# Designing a Minibinder for a GIY-YIG Nuclease Family Protein

How does a small helical protein grip a surface where arginines lie among polar groups and a few hydrophobic side chains? Every charged or polar group it covers gives up some water, and the interface has to repay that cost. That is the problem posed by our target, a bacterial GIY-YIG nuclease family protein.

Structures and outcomes here are computed, so every verdict on binding is a prediction from a modeled interface, not a measurement.

Target sequence: MTYFVYVLRSERDGRCYTGITDNPERRLRQHNKGNSATPSTKNRGPFVLMHKERVANRCIARKREKYLKSGIGREFLKKKYAPL

Starting binder: SEYLKDDFMEMFNALVDKHGPLGGIRAFRAHIEKLRAAGDREAYETAKTVFVMLKPEAEAEEQ

The two are predicted to dock like this:
């Protein structure tokens, strides 16, 4: 199974959502159409796909997801993608 | 359907985070049974497919 770790940014509130999928573009469309059951993205659309990483396996994907959700990971994303 | 797959994958991962690998597997299996009992065939079959795919990986990767 192909794994991606992805980060969406809400254009409504500027906050991020991080997840794992085999198809980040499909998942982005689901969140933007409101076809996702994910509570933390409800009513927060539209989203943009801010970051994606292809990873080798589920173990790596889960570790990377946890990093990107952490305070340190959020600072990494802010520095990489900040509009300065 | 594909959107149910992604939602069940997220649910599985969240249950593993909350309860550990074995607890997450048990909780997800219990949810599959609720879907079966409710008669939601599409969700039941999709949840089973996701479970078959992710259970072995969770067991192997958490060891």
């Amino acid at each position: 199974m192909t794994y991606f770790v992805y980060v969406l940014r809400s254009e409504r509130d500027g906050r991020c959502y991080t997840g794992i999928t085999d198809n980040p573009e499909r998942r982005l469309r689901q969140h933007n159409k409101g076809n996702s059951a994910t509570p933390s993205t409800k009513n927060r659309g539209p989203f943009v796909l801010m970051h994606k990483e292809r990873v080798a396996n589920r173990c790596i994907a889960r570790k990377r997801e946890k990093y990107l959700k952490s305070g340190i990971g959020r600072e990494f994303l802010k520095k990489k993608y900040a509009p300065l | 359907s594909e959107y149910l797959k992604d939602d069940f994958m997220e649910m599985f991962n969240a249950l593993v985070d909350k309860h550990g690998p074995l607890g997450g597997i048990r909780a997800f299996r219990a949810h599959i049974e609720k879907l079966r009992a409710a008669g939601d065939r599409e969700a039941y079959e999709t949840a089973k497919t996701v479970f078959v795919m992710l259970k072995p990986e969770a067991e192997a990767e958490e060891q």

Each mutant is made from the current lead and compared with it, beginning with the starting binder.

## D6R+E57I

Binder Asp6, in helix 1, forms a salt bridge with target Arg26 and hydrogen bonds with Thr21 and Gln30. Binder Glu57, in helix 3, hydrogen-bonds to target Tyr3 and lies against Arg58. What happens when they become arginine and isoleucine?

Result: The mutant ranks worse and is set aside. It has no reliable modeled placement. Repulsion from target Arg26 and lost hydrogen bonds are plausible causes, but the mutations cannot be judged separately.

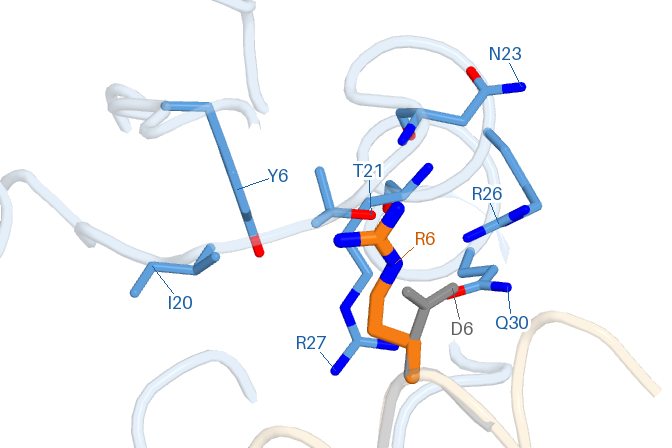
D6R laid onto the earlier pose near target Thr21, Arg26 and Gln30, with the old side chain gray, the new one orange and target residues blue. Here and below, any dashes link polar atoms that lie close in one sampled model; a bond that most other predictions lack is treated as absent in the text.

## L54Q

Binder Leu54, in helix 3, only grazes target Tyr3 and Arg58. How does a polar glutamine of similar size compare?

Result: L54Q is expected to help, and this mutant becomes the current lead. Gln54 hydrogen-bonds to both target residues, while binder Glu57 gains a hydrogen bond to the backbone of target Arg58. The amide probably satisfies polar groups that leucine cannot.

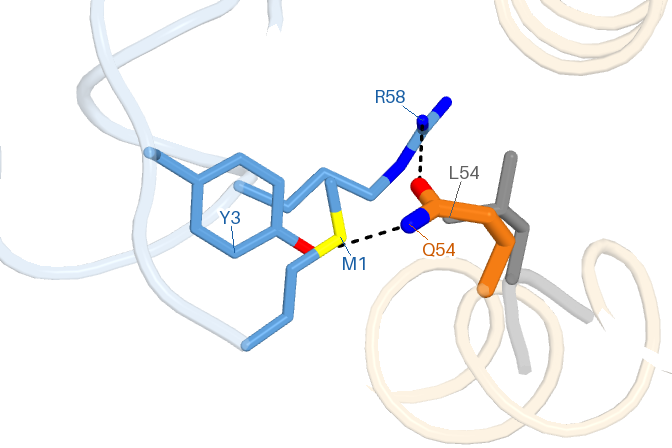
L54Q beside target Met1, Tyr3 and Arg58.

## E10G+E61R

Binder Glu10, in helix 1, pairs with target Arg27 and hydrogen-bonds to Tyr17 and Thr38. Binder Glu61, in helix 3, pairs with target Arg58. What do glycine and arginine do in their places?

Result: Together they are expected to hurt greatly and are dropped. The mutant cannot be placed with confidence. Glycine removes a carboxylate and may loosen the helix, while arginine may repel target Arg58; either could be responsible.

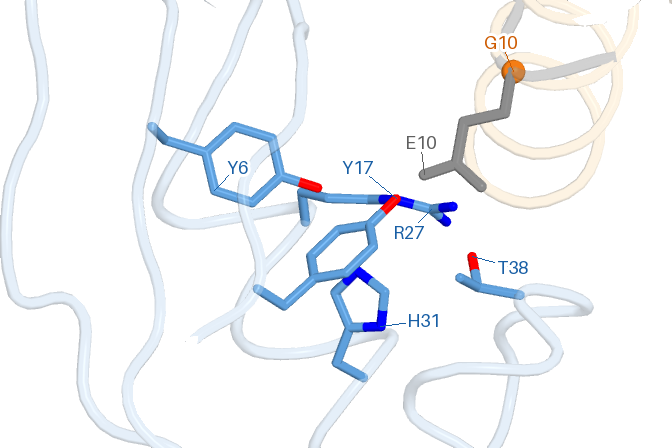
E10G laid onto the earlier pose near target Tyr17, Arg27 and Thr38.

## L4S

In the binder's opening loop, Leu4 rests against target Gln30 and Asn35. What follows from shrinking it to serine?

Result: The mutant ranks better and takes over as the current lead. Ser4 merely brushes target Arg27 and Gln30, so contacts do not explain the gain. A small polar residue may simply suit these polar surroundings.

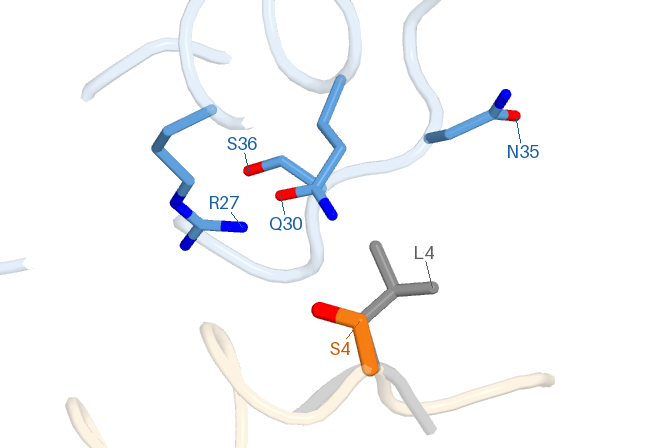
L4S with target Arg27, Gln30, Asn35 and Ser36.

## Y3L

In the same loop, binder Tyr3 now leans on target Ala37. Does trading its ring for leucine matter?

Result: The ranking is essentially unchanged, and tyrosine stays. Leu3 hardly reaches target Ala37, suggesting that this contact contributes little.

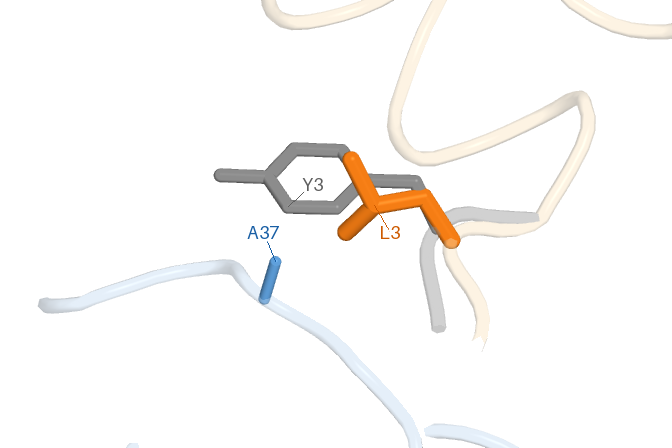
Y3L next to target Ala37.

## N13Y

Binder Asn13, in helix 1, hydrogen-bonds to target Arg58 and, through its own backbone, to target Arg62. How does a larger, aromatic tyrosine fare?

Result: This is expected to be a much weaker binder, so asparagine stays. Tyr13 lies against target Ile20 and Arg58, but the hydrogen bonds vanish and binder Phe12 loses its contact with that arginine. The new packing apparently cannot replace what is lost.

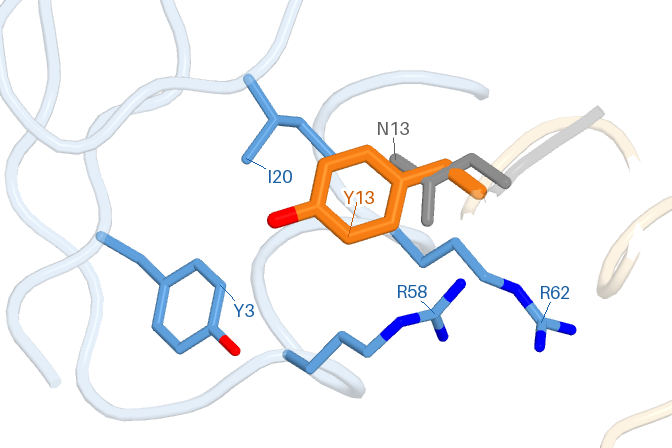
N13Y among target Tyr3, Ile20, Arg58 and Arg62.

## D6N+D7I

In helix 1, binder Asp6 pairs with target Arg26. Binder Asp7 pairs with target Arg27 and hydrogen-bonds to the backbone of Ala37. What if they become neutral asparagine and isoleucine?

Result: The mutant ranks far worse and is discarded, with no trustworthy model of the complex. Losing negative charge beside the arginines is the likely cause, though each mutation's share is unknown.

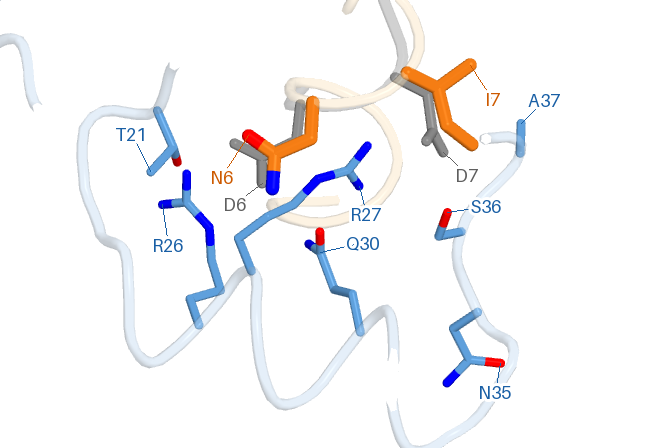
D6N+D7I laid onto the earlier pose near target Arg26, Arg27, Gln30 and Ala37.

## Q54S

Binder Gln54 hydrogen-bonds from helix 3 to target Tyr3 and Arg58. Serine is also polar, but shorter. How does the exchange turn out?

Result: Q54S is expected to hurt badly, and glutamine is retained. Ser54 makes no lasting target contact. Considered alongside leucine, this suggests that the position needs both reach and hydrogen bonding.

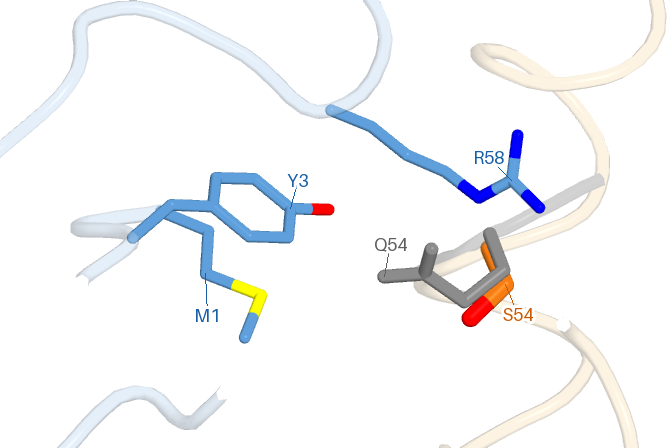
Q54S beside target Met1, Tyr3 and Arg58.

## M9L+V52A

Binder Met9, in helix 1, touches target Met1, while binder Val52, in helix 3, has no stable target contact. What do leucine and alanine bring?

Result: The mutant is expected to be a stronger binder and becomes the current lead. Leu9 settles against target Ile20, binder Asp6 gains packing against target Gln30, and Ala52 stays off the interface. Leucine's hydrophobic fit may explain the gain, but an indirect effect of alanine remains possible.

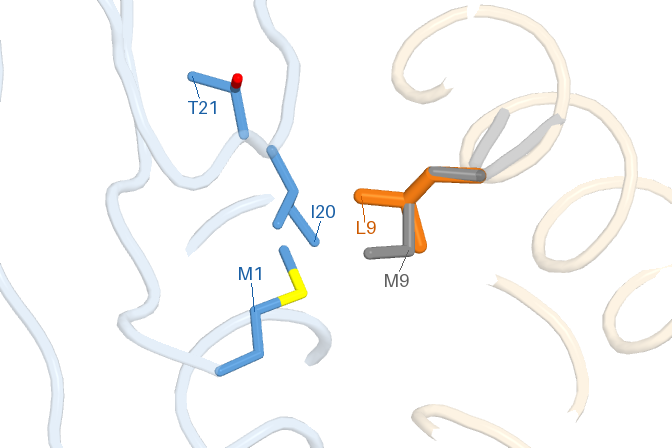
M9L with target Met1, Ile20 and Thr21.

## S4L+N13D

Binder Ser4 skims target Arg27 and Gln30 from the loop, and binder Asn13 hydrogen-bonds from helix 1 to target Arg58 and Arg62. What comes of restoring leucine and placing aspartate by the latter arginines?

Result: The pair ranks far worse and is not kept. Asp13 forms salt bridges with target Arg58 and Arg62, but Leu4 finds no steady partner, the binder shifts, and its Lys5 loses a salt bridge to target Asp22. Either mutation might disturb the fit.

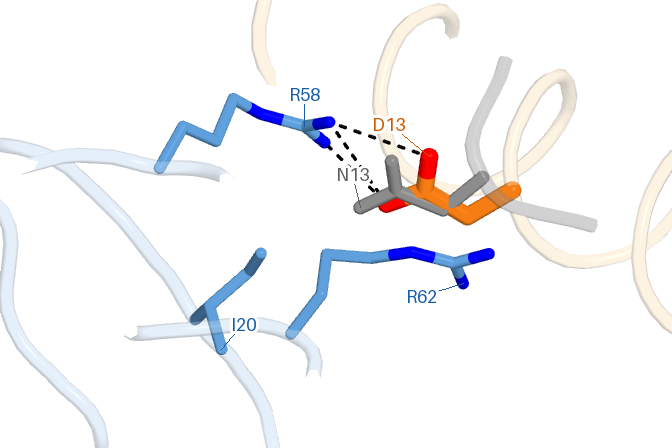
N13D near target Ile20, Arg58 and Arg62.

## D17E

Binder Asp17, in helix 1, forms salt bridges with target Arg62 and Lys66. What does glutamate's extra methylene change?

Result: D17E is expected to hurt, so aspartate remains. Glu17 makes the same salt bridges, leaving the contacts uninformative. Perhaps the longer, more flexible side chain costs more to hold still.

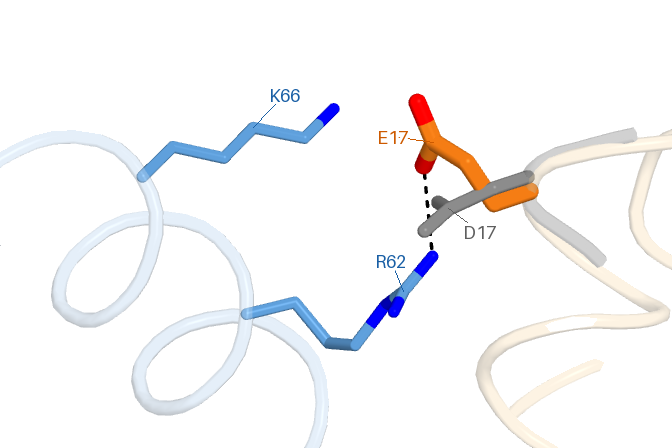
D17E facing target Arg62 and Lys66.

## F12M+N13D

In helix 1, binder Phe12 rests on target Arg58, and its neighbor Asn13 hydrogen-bonds to target Arg58 and Arg62. How do methionine and aspartate perform together?

Result: A much weaker binder is expected, and the current lead stands. Asp13 pairs with both arginines, but Met12 has no stable target contact, and binder Gln54 and Glu57 lose their hydrogen bonds to target Tyr3. These losses probably outweigh the salt bridges.

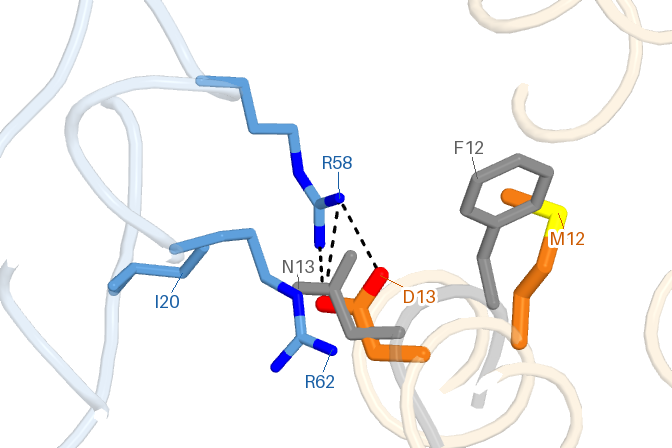
F12M+N13D with target Ile20, Arg58 and Arg62.

## M53I+A58V

In helix 3, binder Met53 contacts target Met1, and binder Ala58 just reaches target Arg58. What is the effect of branched isoleucine and valine?

Result: The mutations are expected to help, and both join the current lead. Ile53 keeps the contact with target Met1, and Val58 sits against target Arg58. Binder Glu61 gains a hydrogen bond to the backbone of target Cys59, although binder Glu57 loses its bond to the target backbone. Closer packing seems a likely reason, but neither mutation can take sole credit.

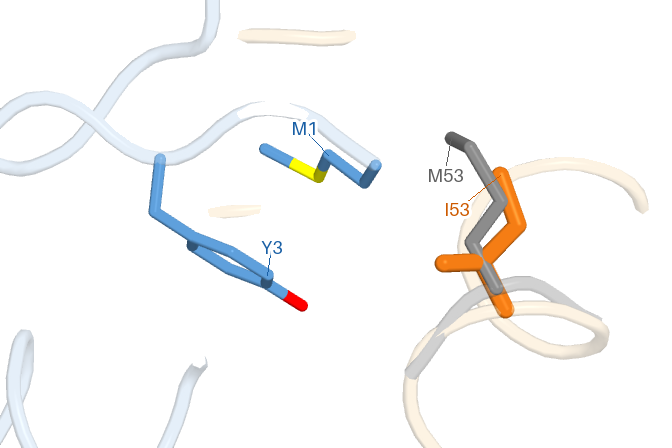
M53I beside target Met1 and Tyr3.

## L9F

Binder Leu9, in helix 1, nestles against target Ile20. How does the site respond to a larger hydrophobic residue, phenylalanine?

Result: L9F ranks far worse, and leucine is kept. Phe9 contacts target Arg58 instead, while binder Phe12 loses its packing there and binder Asn13 loses its hydrogen bonds. Despite new salt bridges from helix 3, the ring seems to crowd a useful arrangement.

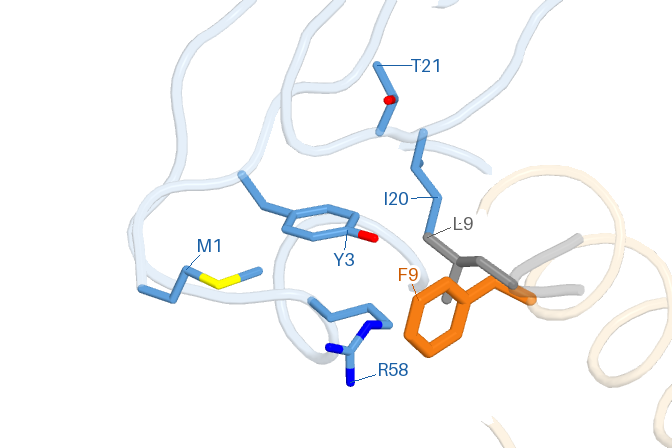
L9F among target Met1, Tyr3, Ile20 and Arg58.

## H31E

Binder His31, in helix 2, makes no persistent contact with the target. Does a negative charge here make a difference?

Result: The mutant ranks about the same and is not carried forward. Glu31 also lacks a partner, suggesting that charge added this far from the interface does little.

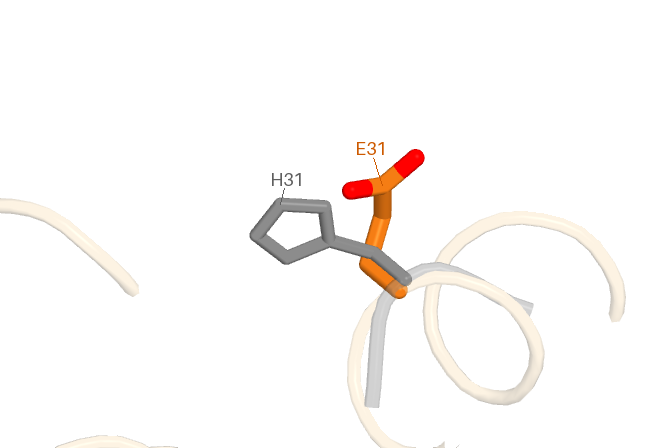
H31E, with no target residue close enough to be drawn.

## N13D

Binder Asn13 still hydrogen-bonds from helix 1 to target Arg58 and Arg62. What does aspartate do on its own?

Result: N13D alone is expected to hurt severely and is rejected. Salt bridges replace the hydrogen bonds, while binder Leu9, Phe12 and Ile53 lose their packing against target Ile20, Arg58 and Met1, respectively. Since tyrosine also ranks far worse, the small neutral amide probably holds target Arg58 in a position that suits the surrounding packing.

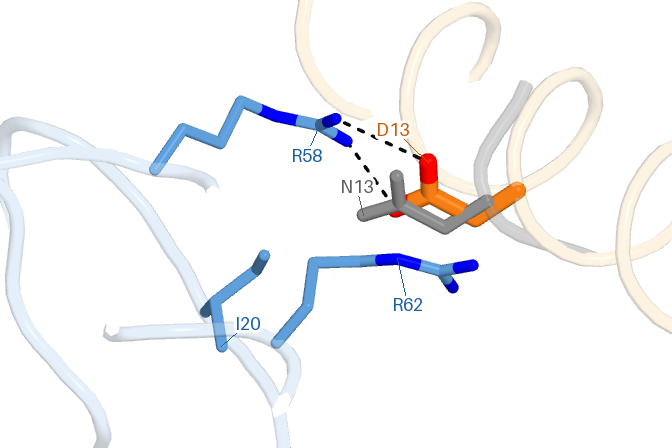
N13D beside target Ile20, Arg58 and Arg62.

## The final design and what this target wants

The best design overall is L4S+M9L+V52A+M53I+L54Q+A58V. It ranks far better than the start, and its interface is predicted with confidence.

Final sequence: SEYSKDDFLEMFNALVDKHGPLGGIRAFRAHIEKLRAAGDREAYETAKTVFAIQKPEVEAEEQ

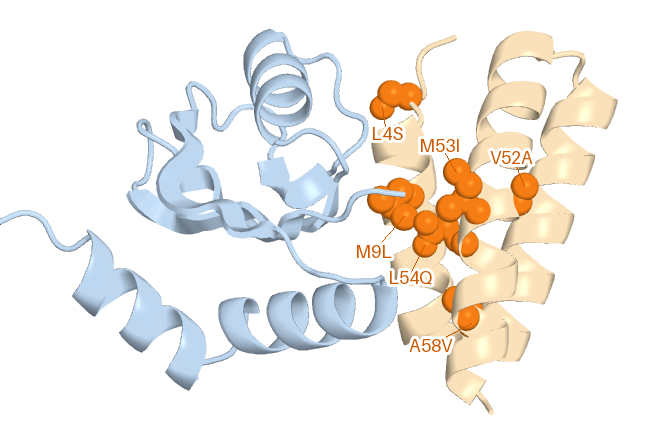
The final complex, with the target pale blue, the binder pale orange and side chains that differ from the start as orange spheres.

The predictions favor an acidic face on binder helix 1, with Asp6, Asp7 and Glu10 meeting target Arg26 and Arg27, although the evidence for these comes only from paired mutations. Farther along, they favor the shorter aspartate at binder position 17, facing target Arg62 and Lys66.

Around target Arg58, they favor neutral amides of suitable length: asparagine at binder position 13 and glutamine at 54, which also reaches target Tyr3. Binder Glu57 and Glu61 extend this polar network. Binder Leu9, Phe12, Ile53 and Val58 supply hydrophobic packing, though their individual contributions are unresolved. Serine is preferred to leucine at binder position 4, while positions 3 and 31 seem indifferent to the mutations tried.

The predictions argue against removing or reversing the interface acids, placing aromatic rings at binder positions 9 or 13, and shortening Gln54. They also disfavor aspartate at 13: even on an arginine-rich surface, a new salt bridge may be worth less than the fit it disturbs.